The surface our binder covers is a mostly hydrophobic patch of strands and adjoining loops, with charged side chains around its rim. It belongs to a PilZ domain-containing protein from Desulfosarcina.

Here is the target: MGMEKCGLTLQRGALLKFVDEEKGETTEGLFIGPEDNSDFVVVPLSETMLQKQVGEILHARCMFQGDMVQFRSKILKVIDYPVPLWRISVPTDVKKYDLRDHKRIQCSVSASIEAIHKGQFVTGILRDISKSGARCIFQSTDAPESPFEMDEKVTLRCTFPGIPGEQSALCKITEILKTEDELSIGIRFAEYAWWVPPYH

And here is the starting design, a helical minibinder of 73 residues: GIEELFRMVEELLSNPGLDDPRERLESLRKAFREVVRYLRSKGASDSERERFQRYAVRLYEAIMEVHREIKAQ

The two are predicted to dock like this:
Amino acid sequence: MGMEKCGLTLQRGALLKFVDEEKGETTEGLFIGPEDNSDFVVVPLSETMLQKQVGEILHARCMFQGDMVQFRSKILKVIDYPVPLWRISVPTDVKKYDLRDHKRIQCSVSASIEAIHKGQFVTGILRDISKSGARCIFQSTDAPESPFEMDEKVTLRCTFPGIPGEQSALCKITEILKTEDELSIGIRFAEYAWWVPPYH
Amino acid sequence: GIEELFRMVEELLSNPGLDDPRERLESLRKAFREVVRYLRSKGASDSERERFQRYAVRLYEAIMEVHREIKAQ
Repeated sequence: MGMEKCGLTLQRGALLKFVDEEKGETTEGLFIGPEDNSDFVVVPLSETMLQKQVGEILHARCMFQGDMVQFRSKILKVIDYPVPLWRISVPTDVKKYDLRDHKRIQCSVSASIEAIHKGQFVTGILRDISKSGARCIFQSTDAPESPFEMDEKVTLRCTFPGIPGEQSALCKITEILKTEDELSIGIRFAEYAWWVPPYH
Repeated sequence: GIEELFRMVEELLSNPGLDDPRERLESLRKAFREVVRYLRSKGASDSERERFQRYAVRLYEAIMEVHREIKAQ
């Protein structure tokens, strides 16, 4: 139970997300757990993860007891047959995020979204928001594609009820859903928008 | 679909058969890759994903057991 030493007891089969901050990539792995010693087995779920080397530091995220958790771990062994797997060190630098800060409050707030790299400016309605992200809707156009792309950097501007002044937040687009009637954009804030009230 | 994959995996895990261990290993490995492909997709509900996660663990354990048997020959 090496995971228990860090206060993090993951169930066998839990999904871990590994973030490569330098490349901006996220991959997934299946947590198997300890076999016979203090290190842990993870089965990487994508071919790009098979290129990782012994000694590399993994930055992982997972769900634990309903919370988002981040930690670091080091690749100790790489095995590719019969199942590709890593043996990794005991997690360190474990951080837990309060999910109340991620729960969305419902709203109907006029907002503008500027696509920084395209010079496009679109006005829509903010339908929900948390300290970490939001969803904004727009009326669909005749164009078959949205004016935005996944992972695009944009700036959100709005005047939120109860908060003086115009608020501005740098965001990344994380979801685009277009129907005949509506274009819906999910965004993630680059930094917590502390001006957003907590969910109640 | 998803239910077809569930039935295939459950049949494979529940019926070890009299197959050659190397053939069984490859069948298990193929099933594991299919489950992994599903886990990477975004179409499943939370309960469906949990079910596939459990199948992935069962397949992993079966694969490792058969592999150990092969290496013991």

Every structure and every change in binding that follows is a computer prediction, and none has been observed in an experiment.

The binder uses its second and third helices. In the middle, its Y60 lies against target I32, V43, V83 and L85 and hydrogen bonds to target E35. Binder R29, I63, M64 and H67 gather around the target loop running from Y81 to V83. Elsewhere, binder V36 and R40 meet target L45, binder Q53 reaches target G13 and L15, and binder E61 pairs with target R12. We compare each mutant with the parent, meaning the best design so far.

We begin with E26K, R40K and Q53E, which together rank worse. On the binder, K40 keeps the arginine's hydrogen bond to the backbone of target L45, while K26 gives up only a faint contact. E53, however, loses the bond to the target G13 backbone, plausibly because glutamate lacks glutamine's amide donor. Binder Y60 also loses its bond to target E35.

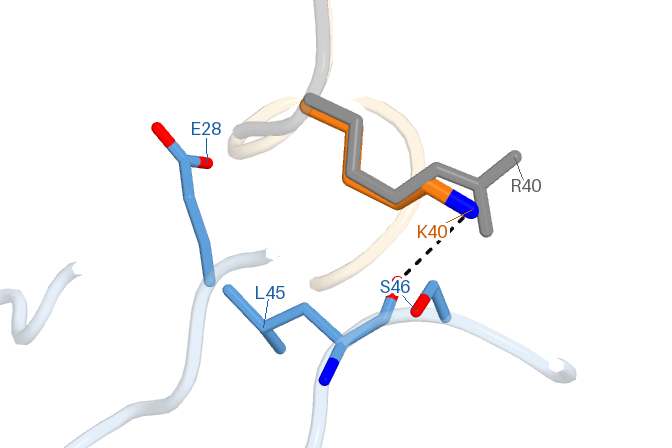
R40K near target E28, L45 and S46, with the old side chain gray, the new one orange and target residues blue. Only one of the repeated predictions is pictured each time, with dashes for its possible hydrogen bonds; the discussion ignores those that don't recur across predictions.

The mutant with L39I, E61R and M64V is expected to be a weaker binder. Position 61 trades a salt bridge for a positive charge beside target R12, and the shorter V64 no longer reaches target P82. Those changes probably outweigh the new contact between binder I39 and target L45.

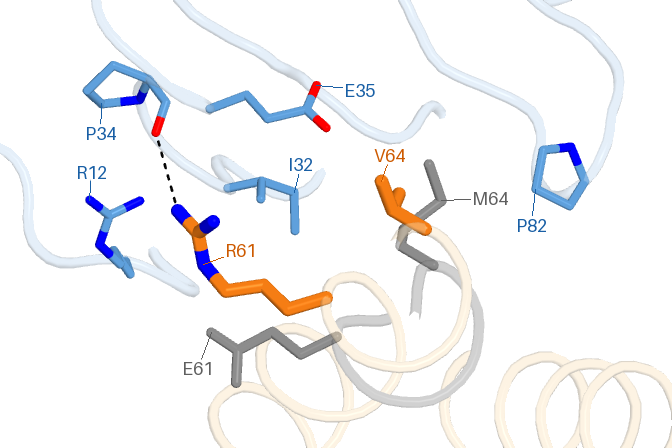
E61R and M64V with target R12, I32, P34, E35 and P82.

Next come Q53I and I63S, and the pair ranks worse. Binder I53 finds target L30, but its side chain cannot hydrogen bond to target G13. Small, polar S63 only grazes target V83, where isoleucine covered both P82 and V83. Binder V36 and R40 also lose contacts at target L45, so the cost may be spread widely.

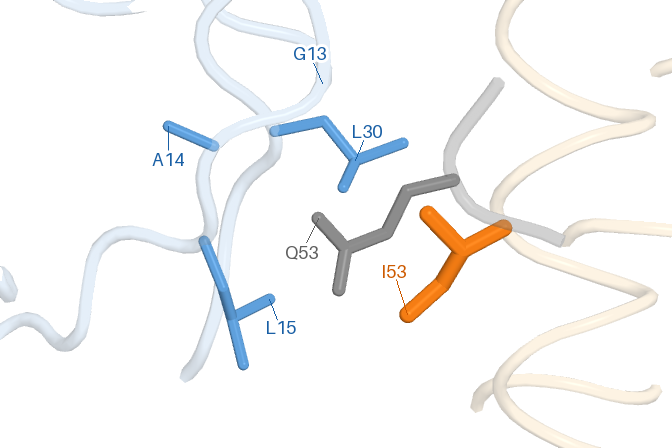
Q53I among target G13, A14, L15 and L30.

With L39Q, E61Q and M64A, we expect a weaker binder. Neutral Q61 cannot form the salt bridge to target R12, A64 falls short of target P82, and Q39 merely brushes target L45. This time nothing at 61 repels the arginine, which suggests that lost contacts are enough to hurt.

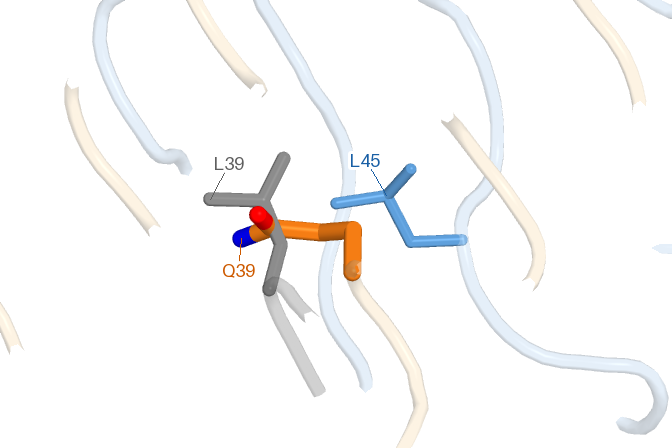
L39Q beside target L45.

Combining E26D and R49G gives a mutant that ranks worse. The old side chains had only marginal contacts, E26 with target Y81 and R49 with target L15 and E28, and these disappear. Binder Q53 also lets go of target G13 and L15. Glycine may loosen the third helix, though we cannot separate the two edits.

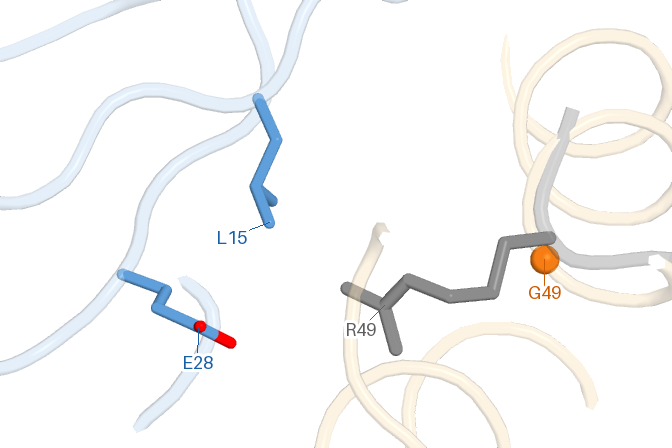
R49G near target L15 and E28.

Now take Q53D, Y60W and H67S, which are expected to make a far weaker binder. The prediction gives no reliable placement on the target, so we cannot read off new contacts. All three original residues sat in the interface. Tryptophan may be too bulky for the tyrosine's site, but shortening the other two could matter as much.

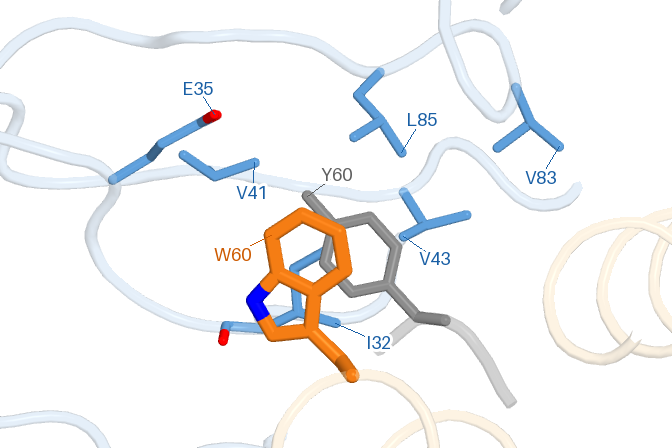
Y60W with target I32, E35, V41, V43, V83 and L85.

The edits L25Q, R40L and Q53H rank far worse than the parent. Binder L40 and H53 still touch target L45 and L15, respectively, but the hydrogen bonds to the backbone of target L45 and G13 are both gone. Binder Q25 gains a bond to target Y81, which apparently cannot make up the difference.

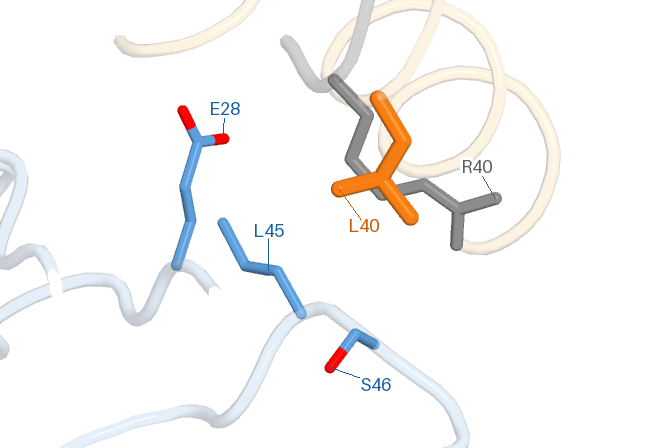
R40L near target E28, L45 and S46.

For R49Q, I63V and M64F, the ranking is about the same, and we keep the parent. The larger F64 spreads from target P82 onto V83 and L85, while the smaller V63 retains only P82. Q49 makes no lasting contact, and binder Q53 moves from target G13 and L15 to L30. The added aromatic surface may offset these losses.

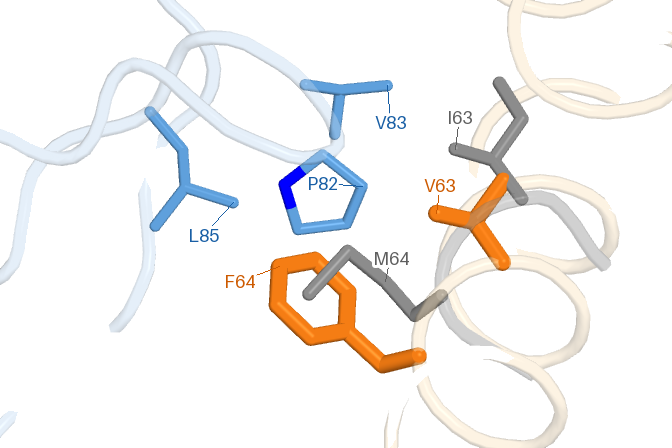
M64F and I63V against target P82, V83 and L85.

A weaker binder is predicted for L39V, R49K and E61I. Binder I61 rests against target R12 but offers it no countercharge. V39 only skims target L45, K49 has no stable partner, and binder Q53 loses its bond to target G13. The missing salt bridge is a reasonable suspect.

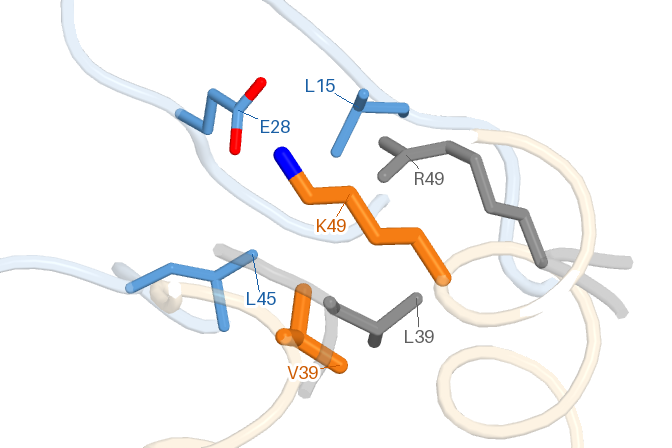
L39V and R49K with target L15, E28 and L45.

Our next mutant carries V36I and S45T, and it ranks better. Binder I36 meets target L45 as valine did, with an extra carbon that may improve the fit. Binder T45, in a loop, stays off the target like the serine before it. Binder E26 gains a hydrogen bond to target Y81, and Y60 extends to target V41. Both edits go forward. In this new parent, binder R49 forms a salt bridge with target E28, while E61 has drifted to the edge of target R12.

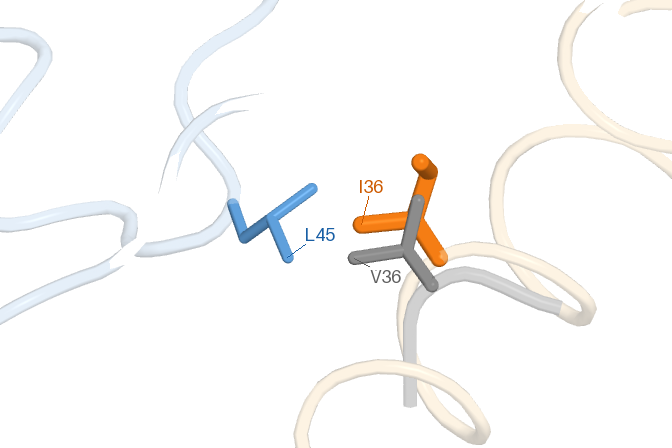
V36I beside target L45.

From there, R49H and Y60R give what is expected to be a far weaker binder. Binder R60 forms a salt bridge with target E35, but of the tyrosine's hydrophobic partners it keeps only I32. H49 loses the bridge to target E28. A flexible, charged chain seems a poor substitute for a ring on this nonpolar floor.

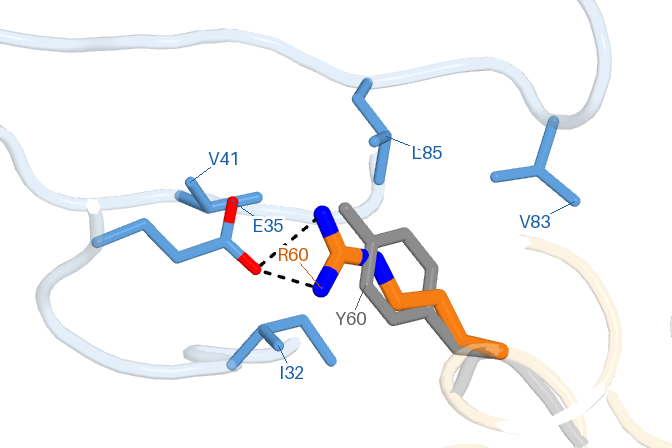
Y60R with target I32, E35, V41, V83 and L85, the old binder superimposed on the new pose.

With R7A, F52L and E61D, the prediction is a stronger binder. D61 makes a salt bridge with target R12, which the longer glutamate was hardly reaching. Binder positions 7 and 52 have no sustained target contact before or after. The restored charge pair is the visible explanation, although the other edits could act through the fold. This mutant becomes the parent.

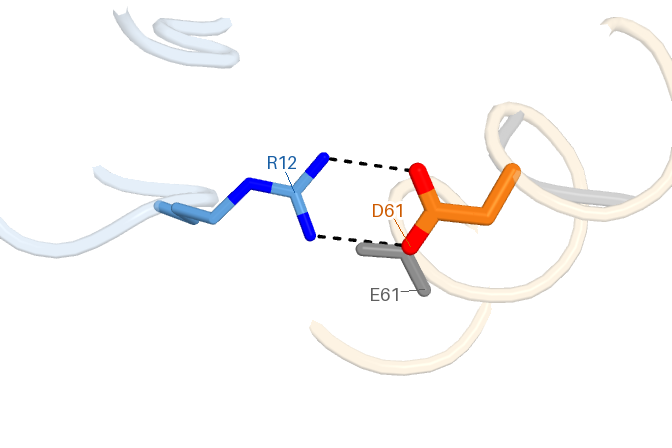
E61D beside target R12.

We turn to R29E, D46G and R49K, which leave the ranking essentially level. Binder E29 gives up the arginine's bond to the target P82 backbone and bonds to target Y81 instead. K49 keeps the bridge to target E28 and adds L15, while G46 remains off the target. Binder I36 and R40 lose contacts at target L45. The exchanges seem to balance, and the parent stays.

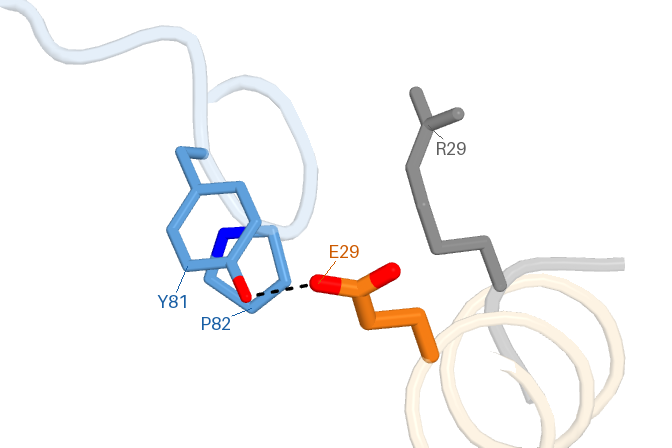
R29E near target Y81 and P82.

Two conservative edits, R40K and R49K, bring no clear change in predicted binding. Binder K40 lies against target L45 without the backbone hydrogen bond, and K49 does not hold target E28. Neither interaction looks indispensable here, and neither edit is kept.

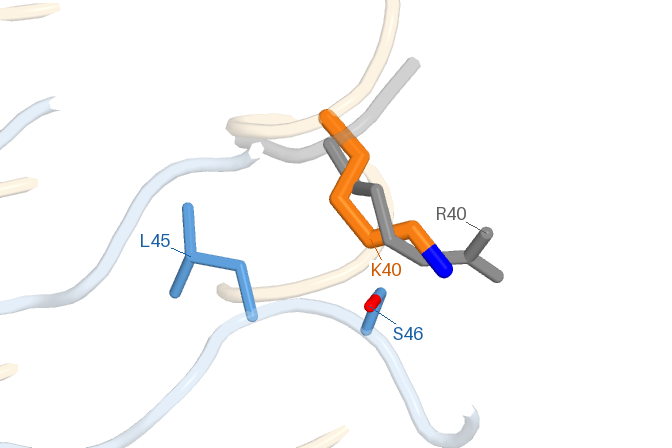
R40K with target L45 and S46.

The combination D61K, I63A and M64P ranks far worse. Binder K61 puts like charge beside target R12, while A63 and P64 abandon target P82 and V83. Proline also tends to disrupt a helix. The binder shifts on the target, and its Y60 loses target V43 and V83, so several causes probably add up.

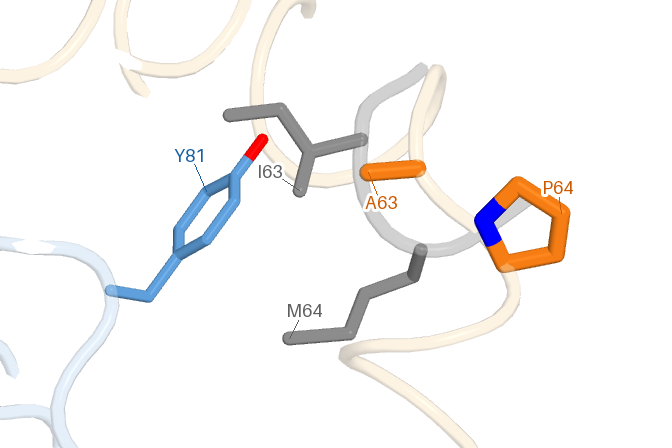
I63A and M64P near target Y81, the old binder superimposed on the new pose.

Introducing Q53F and H67F is expected to weaken binding. Binder F67 touches target Y81 and P82 just as histidine did. F53 covers target L15 and L30 but cannot bond to the G13 backbone, and binder Y60 loses target V43. A new salt bridge from binder R40 to target E47 apparently does not compensate.

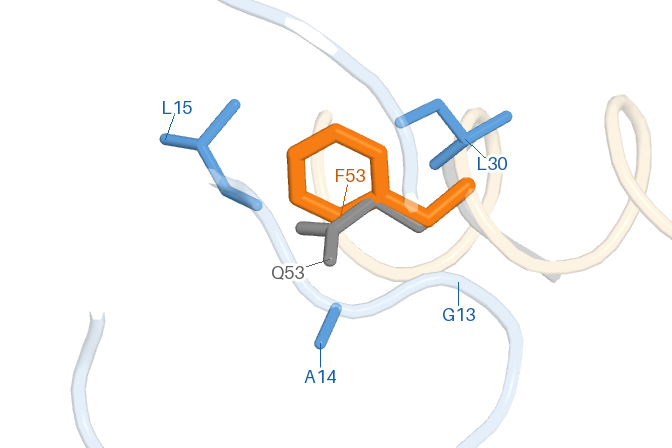
Q53F among target G13, A14, L15 and L30.

With R29E, V35T and H67K, the mutant ranks about even with the parent, which we retain. Binder E29 again bonds to target Y81 in place of P82, and K67 keeps only Y81. T35, like the valine, stays clear of the target. Binder F32 picks up target P82, perhaps helping to cover the loss.

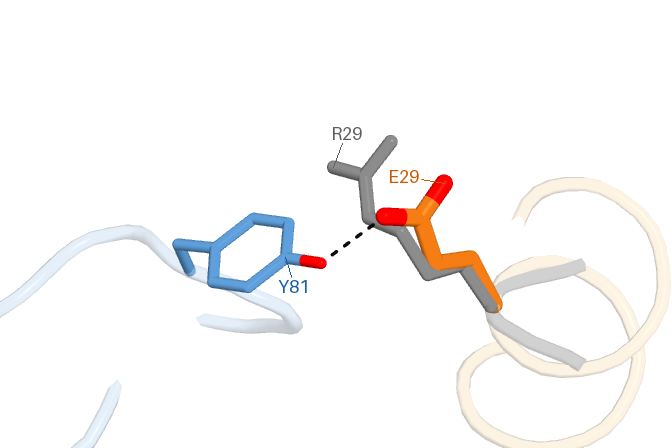
R29E beside target Y81, the old binder superimposed on the new pose.

The best design overall therefore carries R7A, V36I, S45T, F52L and E61D. It ranks far better than the start, and its interface is predicted with confidence.

Here is its sequence: GIEELFAMVEELLSNPGLDDPRERLESLRKAFREVIRYLRSKGATDSERERLQRYAVRLYDAIMEVHREIKAQ

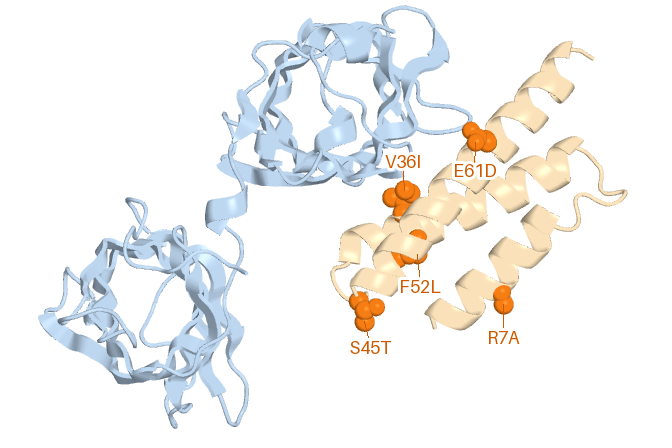
The final complex, with the target pale blue, the binder pale orange and side chains that differ from the start as orange spheres.

So what does this target want? Every mutant combines edits, so preferences at single positions are inferences. The predictions favor a hydrophobic center, with binder Y60 over target I32, V41, V43, V83 and L85, supported by F32, and with I36 against target L45. They favor substantial nonpolar side chains at binder 63 and 64 to cover target P82 and V83. Binder R29 and H67 flank that loop and appear to tolerate some change.

At the rim, the predictions favor an acid at binder 61 facing target R12, aspartate in the best design, and glutamine at 53, which can bond to the target G13 backbone. Long, basic side chains suit binder 40 and 49, near target L45 and E28, with lysine about as good as arginine. They count against positive charge at 61, small residues or proline at 63 and 64, arginine or tryptophan in place of Y60, and trading the amide at 53 for hydrophobic bulk.